# Tuning a minibinder against a Bacillales NUDIX protein

The target was a NUDIX domain-containing protein from Bacillales. Its binding site was formed mostly by β-strands, with a few adjoining loops, and mixed hydrophobic side chains with polar ones. The starting binder was a helical protein of 93 residues.

Target sequence: MFIVNVEGAIYKNEKWLLIRRSEKEEHAGGTLSLVGGKVDYEGTSSDILERTLIREIYEEVGIEVSNLRYVNSSSFVTDLGLHVVDIVFLCDHKSGEAYAKSPDEVDSFLDVNSRNIK

Starting binder: RSVYSKKMVKVSLFAAMSIFVADKFGISLETLSRRLNLIFDSEEFFEEAANFAEKLLYEYAENGGEKPISDEDPKEFLELMKKLAEKIAEKLR

Predicted starting complex, target first:
Amino acid sequence: MFIVNVEGAIYKNEKWLLIRRSEKEEHAGGTLSLVGGKVDYEGTSSDILERTLIREIYEEVGIEVSNLRYVNSSSFVTDLGLHVVDIVFLCDHKSGEAYAKSPDEVDSFLDVNSRNIK
Amino acid sequence: RSVYSKKMVKVSLFAAMSIFVADKFGISLETLSRRLNLIFDSEEFFEEAANFAEKLLYEYAENGGEKPISDEDPKEFLELMKKLAEKIAEKLR
């Protein structure tokens, strides 16, 4: 049985969003990551990857995104023995300002300026 | 709800750093995706690249995200990705 996880690299004004995961998370609390989450059962539906990612971003950091573009997918077994398919998208910021909307999942966030280096 | 483990965090940060470097140096999405896929197919090379990415991002975070990432660090990561992708591609011929 595979768990399907989706992640978003969110671009705004030459910066990229990372989150610091809540210490309340069962595993990997206090670590940095892209924002994302797992696909839950929804019965028969379309665009489940994109819809899940948009929902997770809003629920965790309170922003809307658009223009999701596929980067890659990978499959692996975690340290905990979980079989995962992870799918990464590029996303453009559409509206809102990031905040810890779900403090049980997100402690804080970091803007990474990839172009800040001369 | 979360599937995040130490392995998943490494995967996430490797992808993140690869995207940030591609943005900085104007690398196309197609080239980025191909390099990611090649490196993921090699556990040894993935671990090397992922550890470097993790180190860089945590150093950036420890400086509060206000201090710029050094020019040398993103360039070194790019060159590592190129080197590893070339090695893998040579072996697959």
């Amino acid at each position: 049985m595979f768990i399907v996880n989706v992640e978003g690299a969110i671009y705004k004004n030459e910066k990229w969003l990372l989150i610091r995961r809540s210490e309340k998370e069962e595993h990997a609390g206090g670590t940095l990551s892209l924002v994302g989450g797992k696909v839950d059962y929804e019965g028969t539906s379309s665009d489940i990857l994109e819809r899940t990612l948009i929902r997770e971003i809003y629920e965790e950091v309170g922003i809307e995104v658009s223009n999701l573009r596929y980067v890659n997918s990978s499959s692996f077994v975690t340290d905990l023995g979980l079989h995962v398919v992870d799918i990464v998208f590029l996303c453009d910021h559409k509206s809102g300002e990031a905040y810890a909307k779900s403090p049980d999942e997100v402690d804080s966030f970091l803007d990474v300026n990839s172009r800040n280096i001369k | 709800r979360s599937v995040y483990s130490k392995k998943m965090v490494k995967v996430s940060l490797f992808a993140a750093m690869s995207i940030f470097v591609a943005d900085k140096f104007g690398i196309s999405l197609e080239t980025l995706s191909r390099r990611l896929n090649l490196i993921f197919d090699s556990e040894e090379f993935f671990e090397e690249a992922a550890n470097f990415a993790e180190k860089l991002l945590y150093e950036y975070a420890e400086n509060g995200g206000e201090k710029p990432i050094s020019d040398e660090d993103p360039k070194e990561f790019l060159e590592l990705m190129k080197k590893l992708a070339e090695k893998i591609a040579e072996k697959l011929r």

All structures and binding effects described here were computed, and none was measured in a laboratory. Each variant was compared with the template, meaning the best design up to that point. Mutations always refer to the binder.

## Helices 1 and 2 on the target's strands

L29->H, in helix 2, brought a large predicted loss. Leucine had rested against target V71. Histidine kept that contact, reached target R69 and hydrogen-bonded to the backbone of target Y70. The added contacts did not help, perhaps because a polar ring suited this hydrophobic spot poorly.

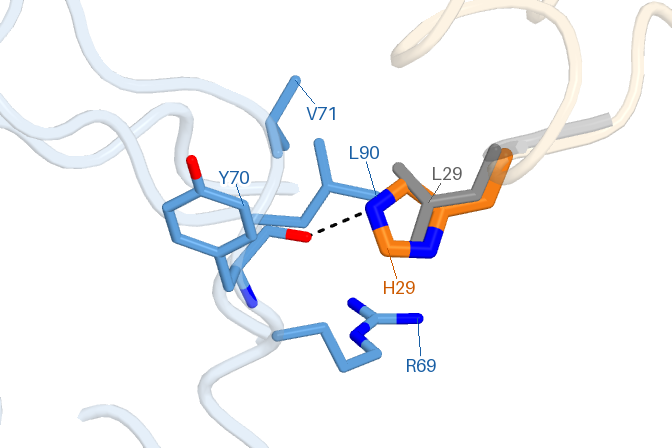
L29->H beside target R69, Y70, V71 and L90, with the old side chain gray, the new one orange and target residues blue. These views use one predicted model apiece and draw its polar contacts as dashes; the description keeps to bonds found in a majority of the models.

F20->Y, in helix 1, gave a predicted loss. Phenylalanine had lain against target W16, L18 and V112, and tyrosine exchanged L18 for S114. Its hydroxyl may have been awkward in this largely nonpolar patch.

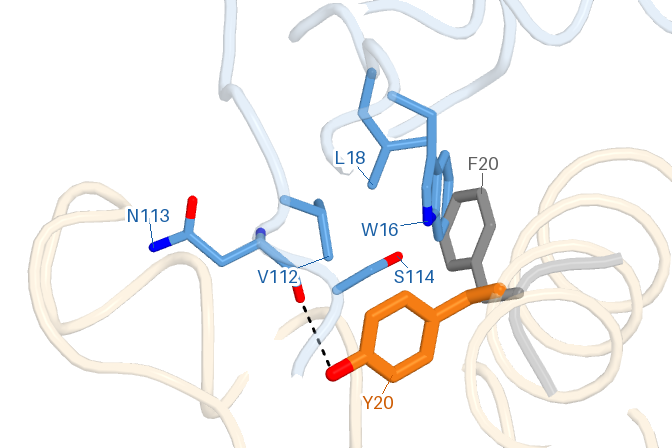
F20->Y with target W16, L18, V112 and S114.

With M8->Y, earlier in helix 1, predicted binding was essentially unchanged. Tyrosine retained methionine's contact with target F76 and traded target D86 for a hydrogen bond to target E7, apparently an even exchange.

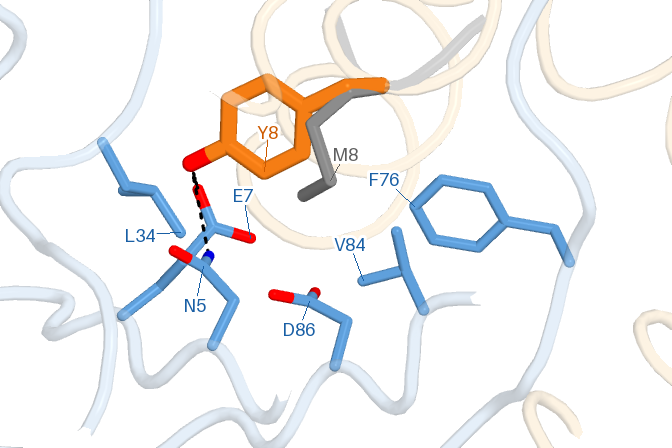
M8->Y with target E7, F76 and D86.

Combining L13->D (helix 1), L29->I (helix 2), E66->R (a loop) and D71->W (helix 4) led to a predicted loss. Aspartate only grazed target L32, where leucine had packed, and isoleucine moved from target V71 to L90. Position 66 stayed off the target, while position 71 still met target I117. Replacing hydrophobic packing with a charge at 13 was a plausible cost, though it was not tested alone.

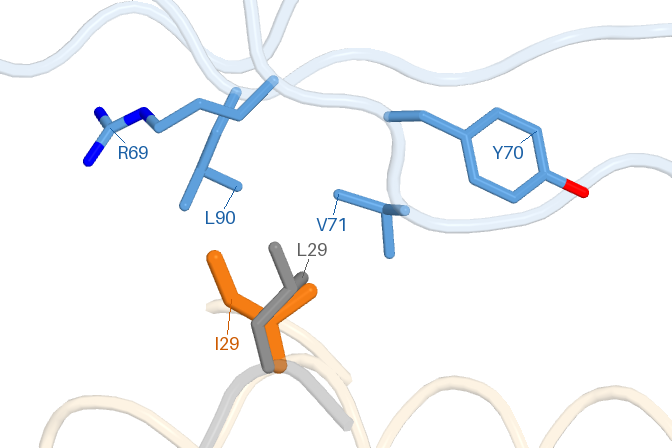
L29->I with target V71 and L90.

V3->E and Y4->Q in the N-terminal loop, with K7->N and I19->R in helix 1, produced a large predicted loss. The variant could not be placed reliably on the target. In the template, these positions had touched target I3, R21, F76 and W16, respectively. Arginine seemed ill suited to the hydrophobic surroundings of position 19, but any of the mutations could have contributed.

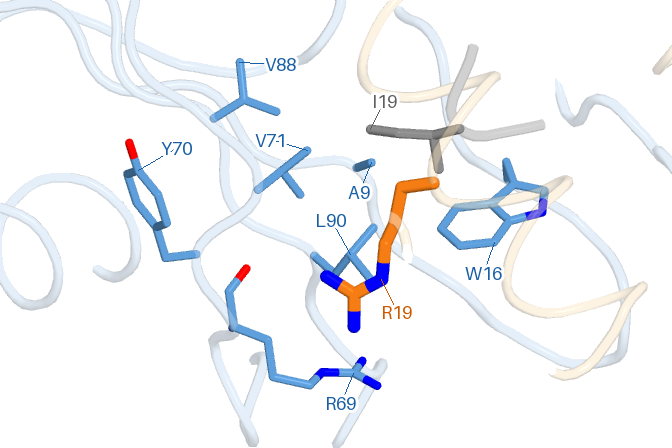
I19->R, laid onto the template's pose, near target A9, W16 and L90.

The set L13->F, L29->I, Y60->R (helix 3) and I69->M (a loop) showed a large predicted loss. Its binding geometry was too uncertain to reveal new contacts. The original L13 and L29 had met target L32 and V71, respectively, while Y60 and I69 had both covered target V112.

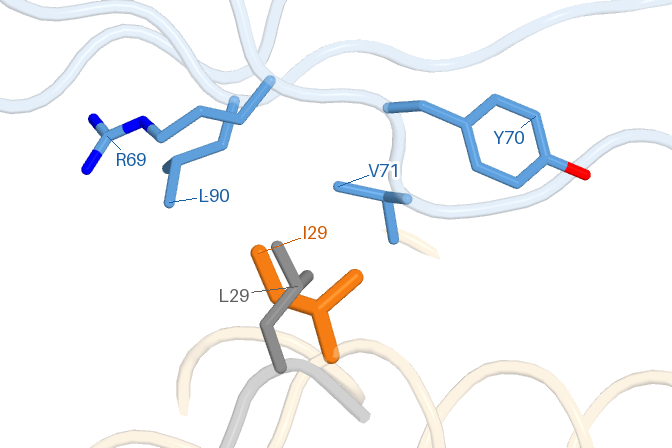
L29->I near target R69, Y70, V71 and L90.

## The N-terminal loop and the patch around target W16

A large predicted loss followed Y4->H, F20->W, N37->R (helix 2) and Y58->F (helix 3). Histidine left target E7, R21 and S33 for E25 and H27, and tryptophan lost target L18. Arginine gave up the hydrogen bond to target N72. Phenylalanine, lacking a hydroxyl, could not keep the bond to the backbone of target L32. Losing these polar anchors together may have loosened the fit.

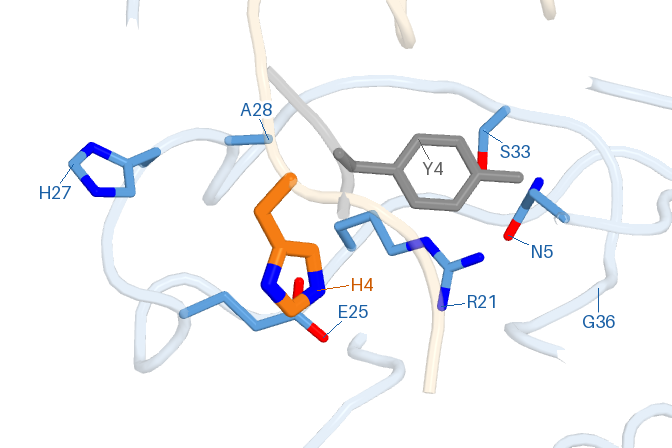
Y4->H with target R21, E25, H27 and S33.

L13->P, F20->M, Y58->F and D71->R together registered a predicted loss. Positions 13 and 58 now only brushed target L32, and proline may also have distorted helix 1. Methionine kept target W16 and V112 but exchanged L18 for I117. Arginine placed its positive charge near that of target K118, a likely repulsion.

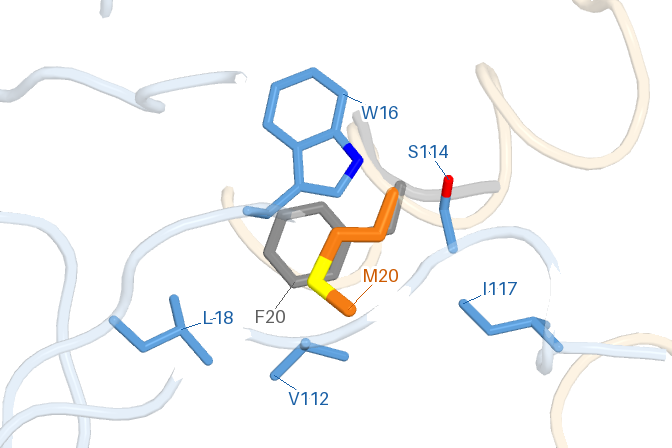
F20->M with target W16, L18, V112 and I117.

F20->I alone yielded a predicted gain and became the template. Isoleucine kept target W16 and V112, and touched S114 in place of L18. Tyrosine had reached the same partners with the opposite result, so the contacts did not explain the gain. A compact, wholly nonpolar side chain may simply have fitted better.

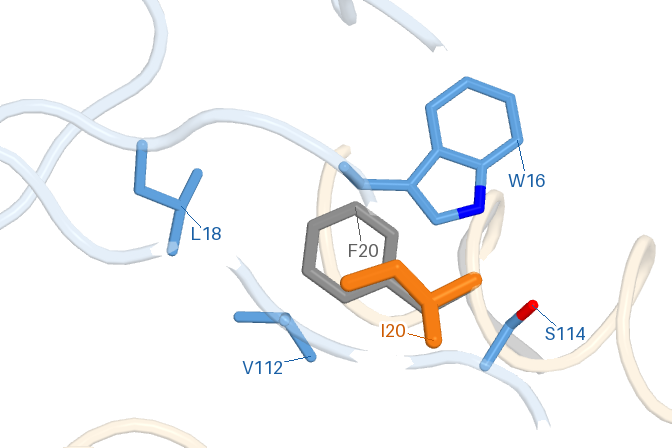
F20->I with target W16, L18, V112 and S114.

On this template, I19->V, I20->V, F40->I (helix 2) and D71->N caused a large predicted loss. Valine at 19 lost target A9 and W16 while picking up V71, and valine at 20 kept only target W16. Position 40 loosened from target S74, and position 71 had no lasting partner. The binder shifted, and its Y4 lost the bond to target E7. The smaller side chains may have left the interface underfilled.

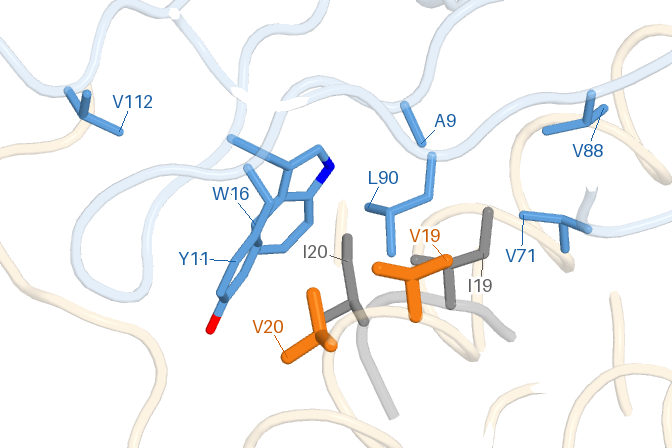
I19->V and I20->V with target A9, W16, V71, L90 and V112.

S2->R (N-terminal loop), L13->A, L32->I (helix 2) and G65->F (a loop) left predicted binding about level, and none was kept. Serine had hydrogen-bonded to target R21. Arginine sat near that like charge but formed a salt bridge with target E60 and bonds to the backbone of target L34 and G36. Phenylalanine settled on target L110 and V112, while positions 13 and 32 let go of target L32 and V71. These effects may have cancelled.

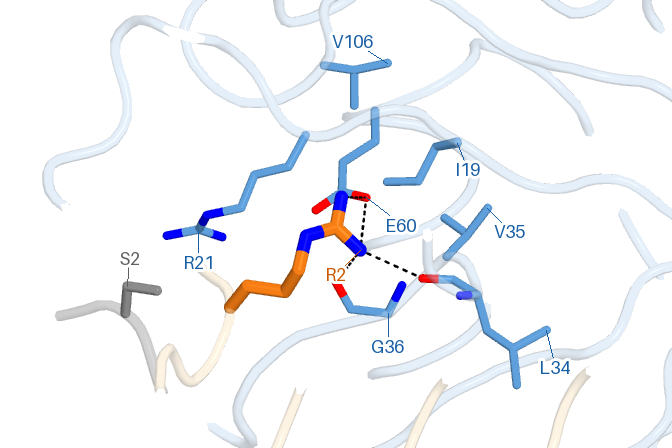
S2->R, with the old binder laid onto the new pose, near target R21, L34, G36 and E60.

## Helix 3 and its neighbors across the site

V9->Y and V11->A in helix 1, plus L57->H in helix 3 and G65->D, resulted in a large predicted loss. Tyrosine extended from target T31 to H27 and A28, but alanine hardly reached target F76. Histidine left target L18 for T31, and aspartate lay against target L110. Thinner hydrophobic cover over target F76 and L18 was one possible cause.

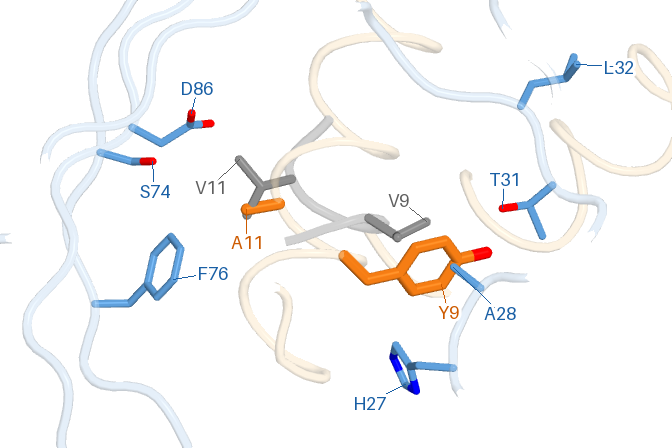
V9->Y and V11->A with target H27, A28, T31 and F76.

For S33->N (helix 2), N37->D, Y60->F and P68->K (a loop), the outcome was a large predicted loss. Positions 33, 37 and 60 lost their respective hydrogen bonds to the target's V71 backbone, N72 and N113 backbone. Lysine also gave up proline's packing on target N116 and I117. Hydrogen bonds depend on exact geometry, which even similar side chains may fail to preserve.

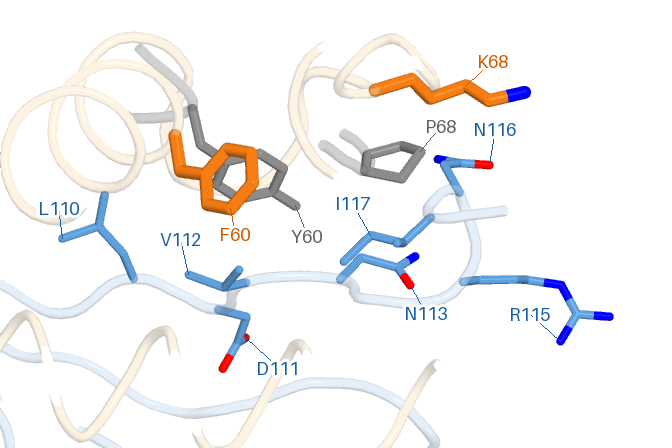
Y60->F and P68->K with target V112, N113, N116 and I117.

Y4->M and A15->Y (helix 1), together with P74->F and I88->T (both helix 4), delivered a predicted gain, and all were carried into the template. Alanine had touched only target V88, whereas tyrosine also lay against target N72 and hydrogen-bonded to N72 and S74. Methionine kept target R21 and reached A28, but dropped E7 and S33. Phenylalanine skimmed the target near V112, and threonine stayed clear. Binder Y15 offered an appealing explanation, since its ring and hydroxyl matched a mixed surface, but no variant isolated it.

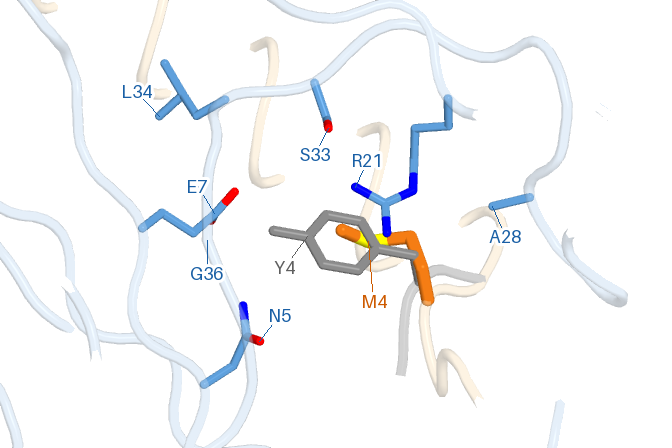
Y4->M with target E7, R21, A28 and S33.

A61->E, in helix 3, made little predicted difference and was not adopted. Glutamate kept alanine's contact with target L32, reached L110 and formed a salt bridge with target R20. The cost of stripping water from the charges may have offset their attraction.

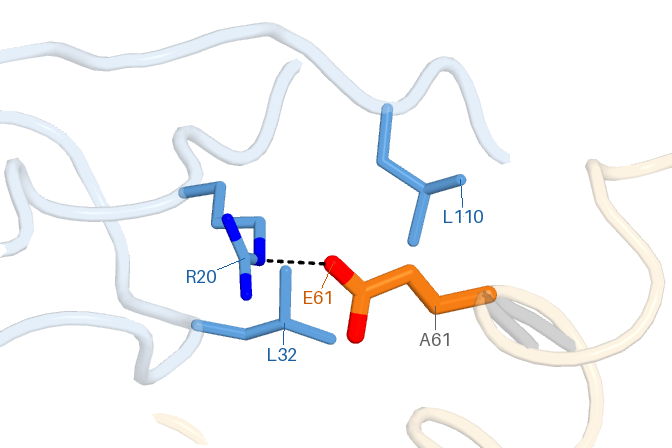
A61->E with target R20, L32 and L110.

Y15->H, D23->Y (helix 1), L32->K and A61->G came with a large predicted loss. Histidine retained target N72 and V88 but lost the bond to S74. Tyrosine at 23 stayed on target W16 and added a bond to target Y11. Lysine, like leucine before it, scarcely met target V71, and glycine gave up target L32. Those two mutations might also have destabilized the binder's helices.

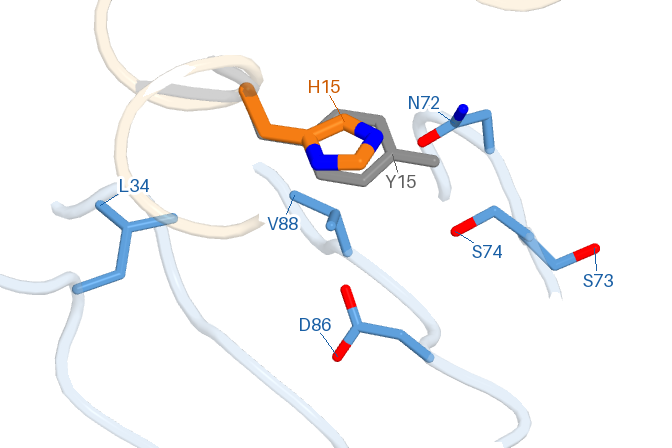
Y15->H with target N72, S74 and V88.

Y58->E was roughly neutral in the prediction, so tyrosine stayed. Glutamate still touched target L32 but lost T31 and the bond to the L32 backbone. A new salt bridge with target R20 may have compensated.

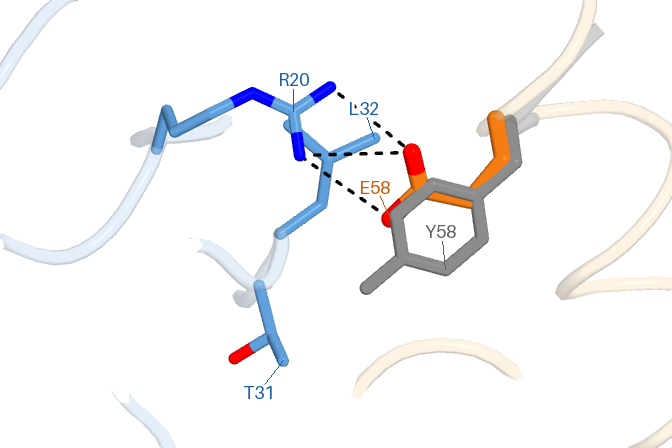
Y58->E with target R20, T31 and L32.

## The start of helix 1 and target F76

V3->L, M4->Y, K7->R and I20->Y produced no clear predicted change and were set aside. Leucine packed more closely on target I3 and reached K38, and tyrosine at 4 regained the bond to target E7. Arginine added target T78 and D79 to lysine's contact with F76. Position 20 kept target W16 and V112. Tyrosine there had been unfavorable on its own, so it may have masked benefits elsewhere.

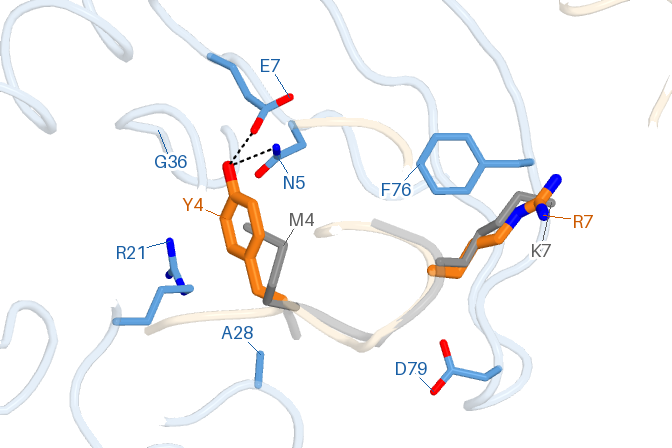
M4->Y and K7->R with target E7, R21, F76 and D79.

K7->M left predicted binding about the same, and lysine was retained. Both side chains lay against target F76, suggesting that the contact relied on their nonpolar length more than on charge.

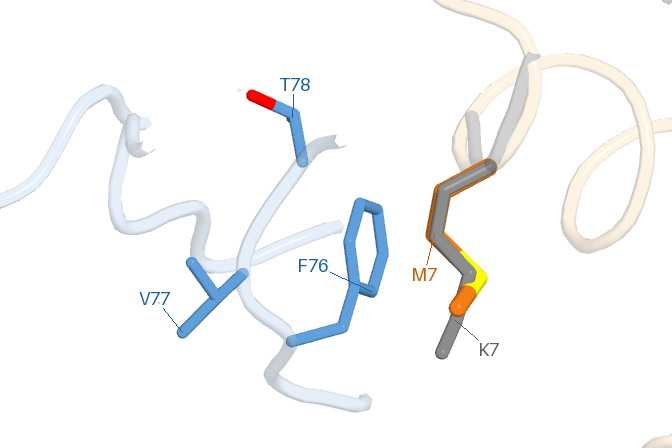
K7->M with target F76, V77 and T78.

## What the target wants from a binder

The best design carried Y4->M, A15->Y, F20->I, P74->F and I88->T. It showed a large predicted gain over the start, with a confidently modelled interface.

Final binder: RSVMSKKMVKVSLFYAMSIIVADKFGISLETLSRRLNLIFDSEEFFEEAANFAEKLLYEYAENGGEKPISDEDFKEFLELMKKLAEKTAEKLR

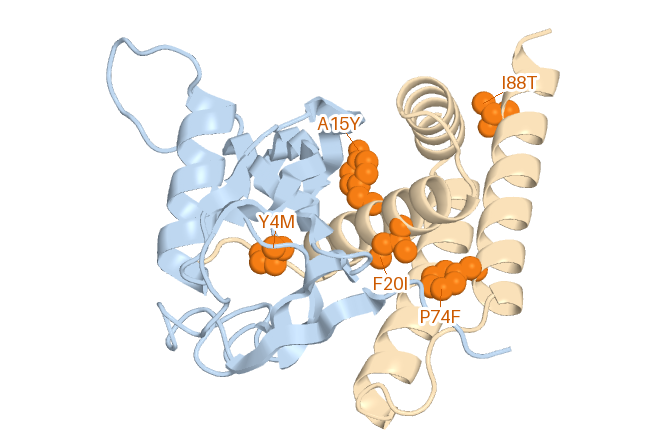
The final complex, with the target pale blue, the binder pale orange and side chains that differ from the start as orange spheres.

The predictions favored a hydrophobic helix 1 laid across the target's strands. Binder I19 and I20 covered the patch around target W16, and isoleucine at 20 was the only mutation to give a predicted gain alone. Binder K7, M8 and V11 covered target F76, with methionine tolerated at 7 and tyrosine at 8. Leucines at binder positions 29 and 57 supplied further nonpolar packing.

Around this core, the favored design had well-placed polar groups. Binder S12 bonded to target E7, Y15 to target N72 and S74, and S33 and N37 to the target's V71 backbone and N72. Binder Y58 and Y60 bonded to the target's backbone, although glutamate could stand in at 58.

The predictions argued against histidine at binder position 29 and tyrosine alone at 20. Less directly, because the mutations came in groups, they discouraged shrinking or charging the hydrophobic core and removing several hydrogen bonds at once. Salt bridges to target R20 brought no predicted advantage, a reminder that extra contacts need not improve a design.